# Minibinder design against dephospho-CoA kinase

This site on dephospho-CoA kinase from Selenomonadaceae mixes nonpolar side chains with many acidic and basic ones on a mostly helical surface. A binder must cover the greasy parts while making up for the water it strips from nearby charges.

Target sequence: MKRIGLTGGIACGKSTASAILRRFGAPIIDADAIAHRLMEPGGPLYEAYRAHFGAGVILPDGRLDRRRIGQIAFANPAEKRWLDAAAHPVIRAAMQQELAEAEAAGEPVAVLDIPLLFETGWQAHVDETWLIDVPEPLQLARLEKRNGYSREEALLRIAAQMPLAKKRQLADILIDNSGTEQDLAEKLRRLWQSQPGQAAADDGVGREAETAGSRKGRDSR

Starting minibinder, 64 residues with three helices: MKPSLTPEQLKRANQWYLDDDESGEPMSEFERELLIDLAMEMYAQGDPEIQELIREFIRFLRAR

Folding the sequences together gives this model.
């Protein structure tokens, strides 16, 4: 099974791209949704964090106090190292389980939706990386307008990620989202149809489709 | 009760974000999100020393 790592800079529209790919039938392994599920009450990360940090990191409604966990972990190097060691095996196992389920279902391709794909080194675990991209001025404008951030706050959130220019150099495929959602969907449809087992019969063979064009065999790489 | 980290603690957390840790594993997505949210909360509190530390961090990240 081919593994595609889908990422994008903050405010570039990765969530829109992921939703579009899901409509095409792509199996999406969503790293944020997995982490969120593991930290829900009764989840393995919830129980680990509660046992280690104590009741002081539990909100009155029973959810984890993420802010309080951050305060404890970043104030103390030993707590930060504990947090690293506790989370990695559990998240990795959950991601591997969802990948195994997609493979057992006969899926030729799966998409790993990972916001910080390059920053966390996840590109080493996928076969191909797709970057949802926009010009940097548009990224800043979207953060200021959509989130109401000051320019300094928007710049901090952008700077907290790897620069888009570097992501463009690292990614295998760049997908421009400076246009409409319809423009993005058309770009994603063409790219998805070129993937293993995804509508190869109409990929420009002019309806004669009988040619075993070597081009089609290159899509899976 | 509002400030979460001392300036020294924030400097150290910023170094971990830059992958200065010799552990060989990068900071997880969850941890990066926690640090960003904490830094944003601290920036909004208006302490000039904290704000300057965060601006220095931004300048360093943008220079990479």
């Amino acid at each position: 099974m081919k593994r595609i790592g889908l990422t994008g800079g903050i405010a570039c529209g990765k969530s829109t791209a992921s939703a579009i790919l899901r409509r095409f039938g792509a199996p999406i392994i969503d790293a944020d949704a997995i982490a969120h599920r593991l930290m829900e009450p009764g989840g393995p990360l919830y129980e680990a964090y509660r046992a280690h940090f104590g009741a002081g990191v539990i909100l009155p409604d029973g959810r984890l106090d993420r802010r309080r966990i951050g305060q404890i972990a970043f104030a103390n190097p030993a707590e930060k190292r504990w947090l690293d060691a506790a989370a990695h095996p559990v998240i990795r196992a959950a991601m591997q389980q969802e990948l195994a389920e997609a493979e057992a279902a006969g899926e030729p391709v799966a998409v790993l939706d990972i916001p910080l794909l390059f920053e966390t080194g996840w590109q080493a675990h996928v076969d191909e990386t797709w970057l949802i991209d926009v010009p940097e001025p548009l990224q800043l404008a979207r953060l200021e307008k959509r989130n109401g951030y000051s320019r300094e706050e928007a710049l901090l959130r952008i700077a907290a990620q790897m620069p888009l220019a570097k992501k463009r150099q690292l990614a295998d495929i760049l997908i421009d989202n400076s246009g409409t959602e319809q423009d993005l969907a058309e770009k994603l449809r063409r790219l998805w149809q070129s993937q293993p087992g995804q509508a190869a019969a109409d990929d420009g063979v002019g309806r004669e489709a009988e040619t075993a064009g070597s081009r089609k065999g290159r899509d899976s790489r | 009760m509002k400030p979460s980290l001392t300036p020294e603690q924030l400097k150290r957390a910023n170094q971990w974000y830059l992958d200065d840790d010799e552990s060989g594993e990068p900071m997880s997505e969850f941890e990066r999100e926690l640090l960003i949210d904490l830094a944003m909360e601290m920036y909004a509190q208006g302490d000039p020393e904290i704000q300057e530390l965060i601006r220095e961090f931004i300048r360093f990240l943008r220079a990479r």

All structures here are predictions, and each effect on binding is computed from the modelled interface rather than measured. Each mutant is compared with the reference, the best design so far. Mutations are always in the binder, and target residues are marked as such.

1. I36Y weakens predicted binding. I36, in helix 2, rests against target A160, whereas the tyrosine mutant cannot be placed reliably on the target. A large ring may suit this close approach less well than an aliphatic side chain.

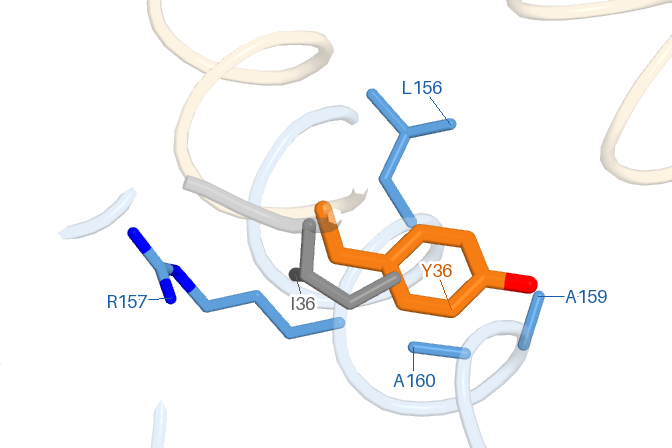
I36Y near target L156, R157, A159 and A160, with the old side chain gray, the new one orange and target residues blue. Only one of the repeated predictions is pictured each time, with dashes for its possible hydrogen bonds; a bond that most other predictions lack is treated as absent in the text.

2. D37E gives stronger predicted binding and enters the reference. Both acids form a salt bridge from helix 2 to target R157, but the extra methylene may let the binder settle differently. The pose shifts: L10 meets target F74, and the backbone at P26 and S28 hydrogen-bonds to target H88, while Q9, R12 and W16 lose contacts with target A75, P77 and F74, respectively.

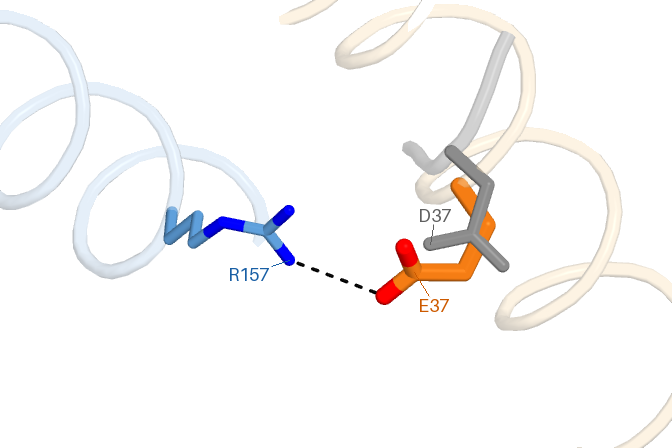
D37E beside target R157.

3. With Y17F/I36V/Y43F, predicted binding is far weaker. In the reference, Y17 in helix 1 touches target K80, I36 touches target A160, and Y43 in helix 2 lies on target E152 and L156, hydrogen-bonding to the former. The mutant sheds two hydroxyls and a methyl and has no dependable pose, but no single loss can be blamed.

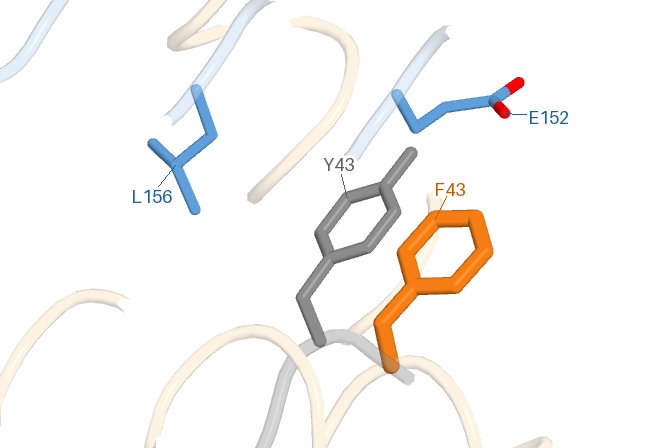
Y43F beside target E152 and L156.

4. E25K/M40G/Y43W also makes predicted binding much weaker. The mutations reverse a loop charge paired with target R92, remove a helix 2 side chain lying on target L156 and R157, and replace the tyrosine bonded to target E152. The modelled complex is uncertain, and their effects cannot be separated.

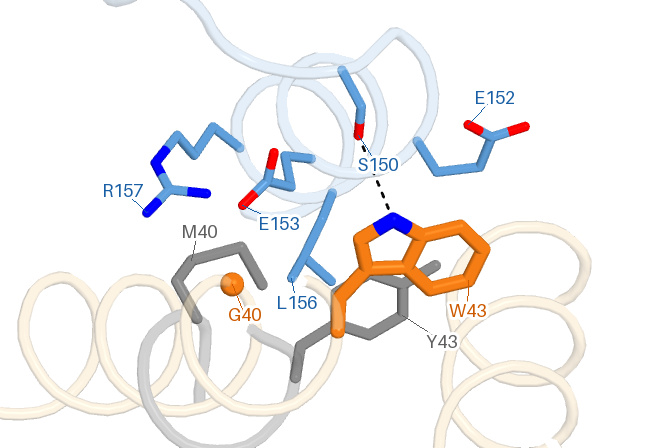
Y43W and M40G with target S150, E152, E153, L156 and R157.

5. L34Q sharply weakens predicted binding. L34, in helix 2, fits against target R66 and G70, and with glutamine no convincing arrangement emerges. A polar amide is probably a poor substitute where leucine covers a glycine and part of an arginine.

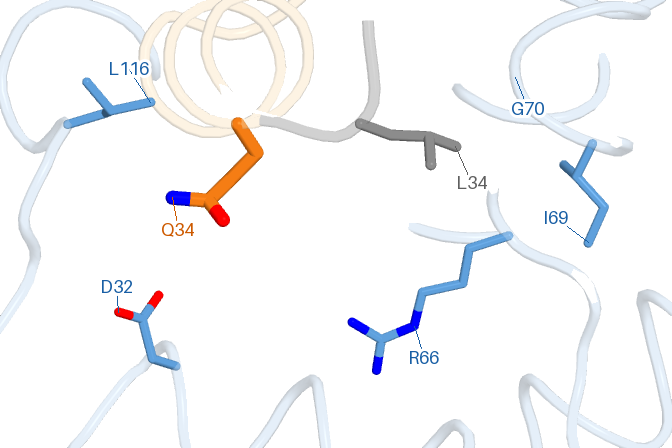
L34Q, overlaid on the earlier design's pose, with target D32, R66, I69, G70 and L116.

6. E31S strengthens predicted binding and is kept. E31, in helix 2, holds a negative charge near target D84, and serine replaces that likely repulsion with a hydrogen bond. S28 also bonds to target D84 through its backbone and side chain, and E33 pairs with target R66. These gains appear to outweigh lost hydrogen bonds to target H88 and L116.

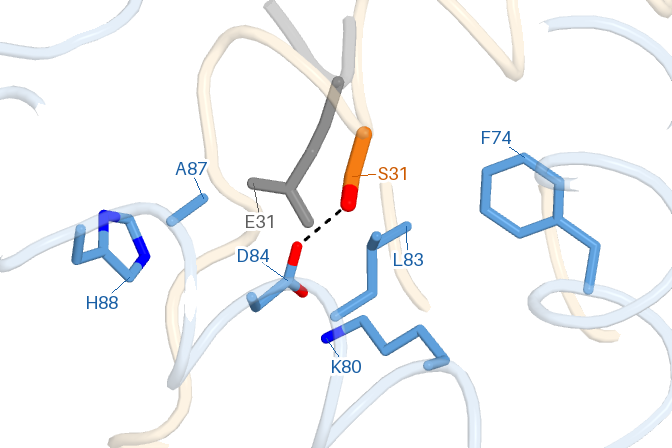
E31S among target F74, K80, L83, D84, A87 and H88.

7. E41D leaves predicted binding about the same and is not adopted. E41, in helix 2, forms a salt bridge with target R67, which the shorter aspartate only grazes. R55 also loses its pairing with target E152, while a new hydrogen bond from S4 to target Q71 may compensate.

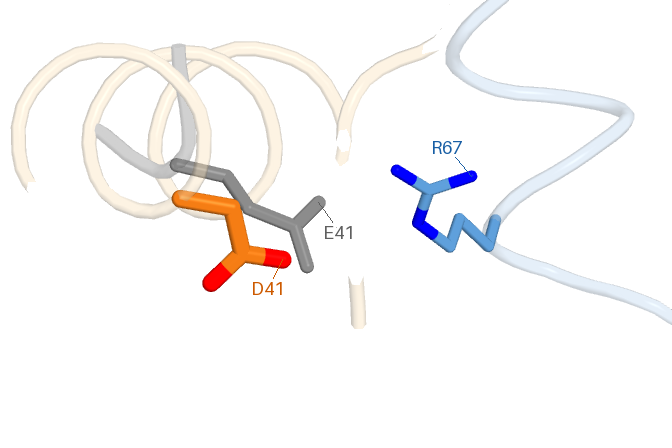
E41D beside target R67.

8. R64Q results in weaker predicted binding. Neither side chain at the binder's C terminus keeps a lasting contact with the target, and S4 gains one with target Q71. The contacts do not explain the decline.

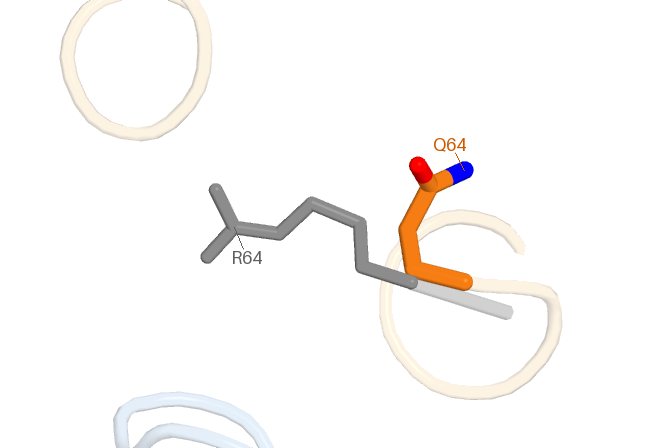
R64Q, with the old binder overlaid on the new pose and no target residue near enough to draw.

9. P26G has little effect on predicted binding, so proline stays. This loop position hydrogen-bonds to target H88 through its backbone, which glycine can also do. The salt bridge from R55 to target E152 disappears at no evident cost.

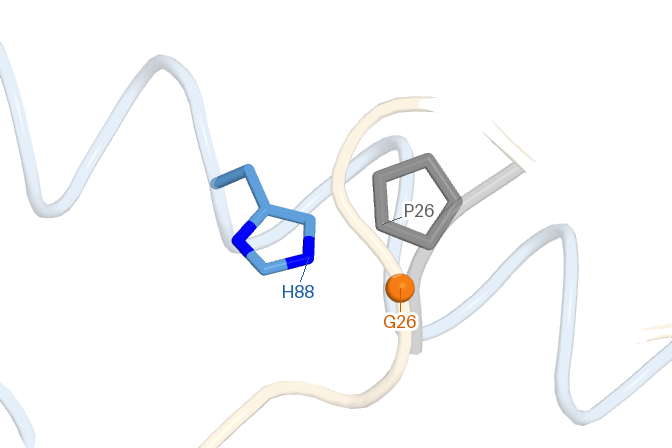
P26G beside target H88.

10. For M40W, predicted binding is much weaker. Methionine lies along target L156 and R157, but the tryptophan mutant finds no reliable placement. The rigid indole may be too bulky for the space between the helices.

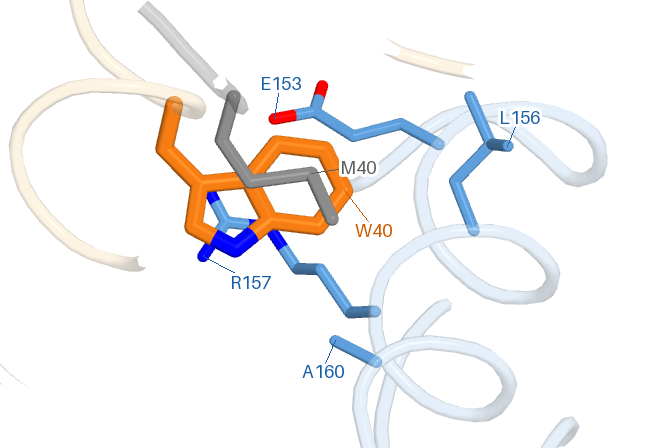
M40W with target E153, L156, R157 and A160.

11. I36Y/L61F greatly weakens predicted binding. Y36 keeps the contact with target A160 and adds a hydrogen bond to target R157. However, L61 in helix 3 also rests on target A160, whereas F61 only brushes target A159 and Q161, and L38 loses target F74. The larger rings may disturb the fit, though their shares are unclear.

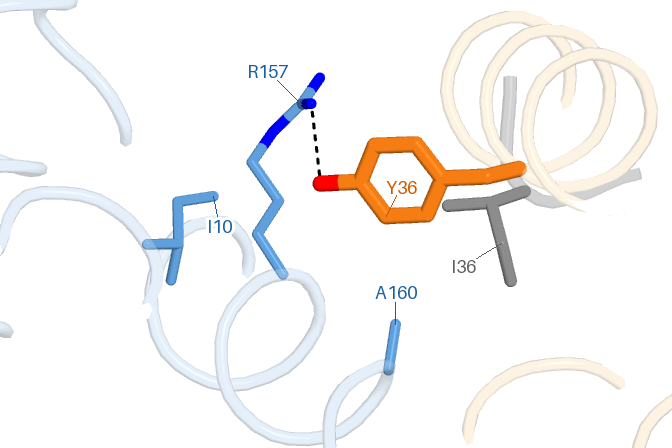
I36Y with target I10, R157 and A160.

12. S4H brings no real change in predicted binding and is set aside. Serine and histidine alike only skim target Q71 from the N-terminal loop, suggesting that this side chain contributes little.

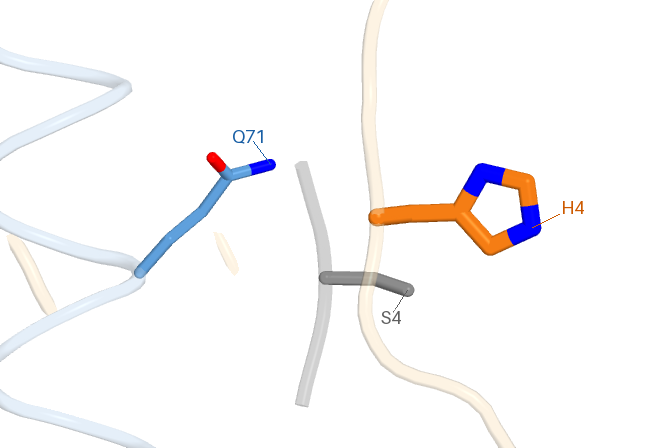
S4H beside target Q71.

13. A13K/M27I/E33Q leaves predicted binding far weaker. Position 13 in helix 1 still touches target F74, and loop residue I27 leans on target H88, which methionine only grazes. Q33 meets target L116 and avoids the like charge of target D32, but gives up the salt bridge to target R66. S28 loses its hydrogen bonds to target D84, although S31 gains bonds. The losses may dominate, but no mutation is isolated.

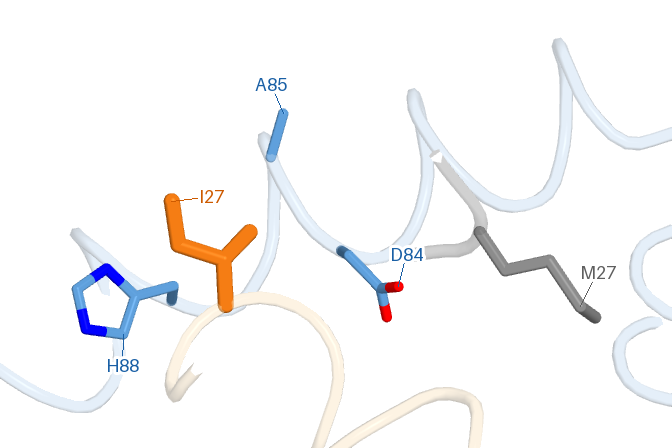
M27I with target D84, A85 and H88, the old binder overlaid on the new pose.

14. With Y43W/A44R, predicted binding is stronger, and both mutations are carried forward. W43 still covers target E152 and L156, without tyrosine's hydrogen bond. Next to it in helix 2, R44 reaches target E153 for a salt bridge where alanine has no regular partner, despite nearing the like charge of target R157. Either mutation, or both, could supply the gain.

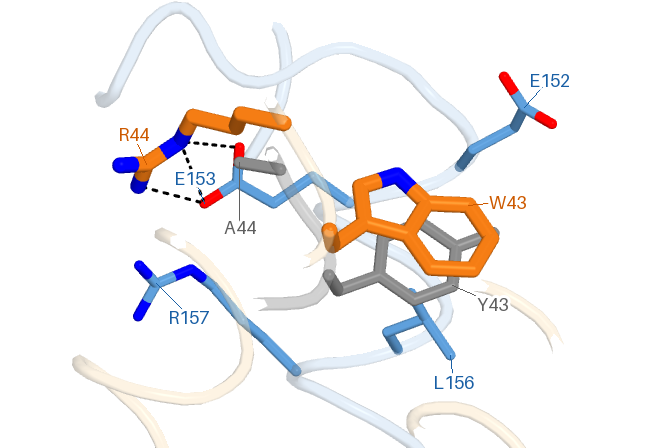
Y43W and A44R with target E152, E153, L156 and R157.

15. E33M makes predicted binding weaker. Methionine removes a helix 2 charge near target D32, but also the salt bridge with target R66, which is apparently worth more. The binder shifts, gaining contacts with target Q71 and A75 and losing some with target F74, R81 and H88.

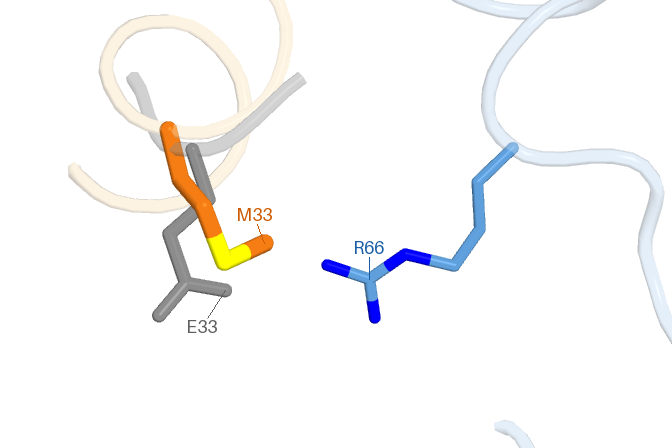
E33M beside target R66.

16. M40G/E41D/F60K strengthens predicted binding and becomes the reference. G40 gives up most of methionine's contact with target E153, L156 and R157, D41 retains the salt bridge to target R67, and position 60 in helix 3 has no stable contact before or after. The pose moves, bringing P3 against target R68 and Q71 and bonding the S4 backbone to the latter, while L10, D20 and P26 lose contacts. Glycine may allow this resettling, but the three mutations are tested together.

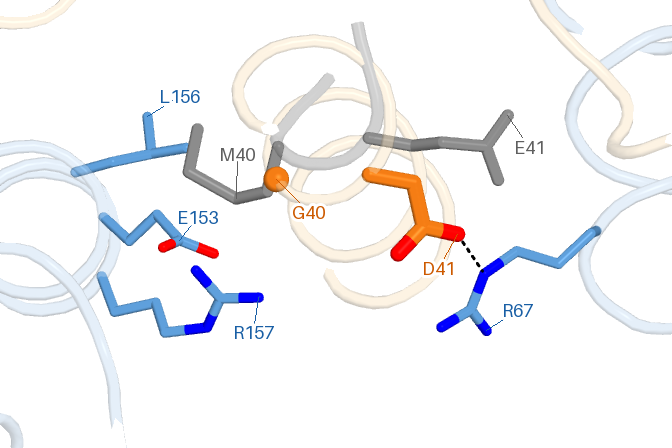
M40G and E41D with target R67, E153, L156 and R157.

The best design overall is mutant 16, which carries E31S/D37E/M40G/E41D/Y43W/A44R/F60K. Its predicted binding is far stronger than that of the starting design, and its interface is modelled with confidence.

Final sequence: MKPSLTPEQLKRANQWYLDDDESGEPMSEFSRELLIELAGDMWRQGDPEIQELIREFIRKLRAR

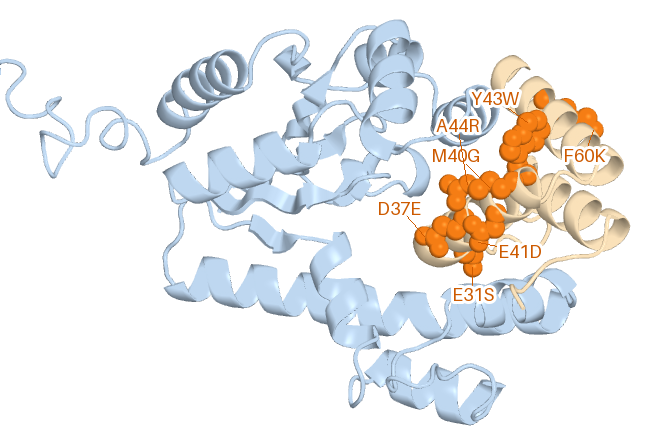
The final complex, with the target pale blue, the binder pale orange and side chains that differ from the start as orange spheres.

## What this target wants from a binder

The predictions favor an interface carried by helix 2, with nonpolar support from the other helices. F30 sits against target M39, Y49 and L83, while L34, L35 and L38 join A13 and W16 around target F74. I36, F57, I58 and L61 cover the target helix from L155 to A160. Leucine at 34 and isoleucine at 36 do better than the single replacements tried.

Around these contacts, the models favor matched polar groups: a small, neutral hydrogen-bond donor at 31 for target D84, and acids at 33, 37 and 41 for target R66 and R67. E37 pairs with these arginines in the final pose, having earlier paired with target R157. Tryptophan at 43 together with arginine at 44 suits target E152 and E153.

The predictions argue against an acid at 31, a polar amide at 34, loss of the acid at 33, and large rings at 36 or 40. Context also matters: M40G and Y43W each appear in an improved mutant, yet combined with E25K in an earlier reference they give much weaker predicted binding.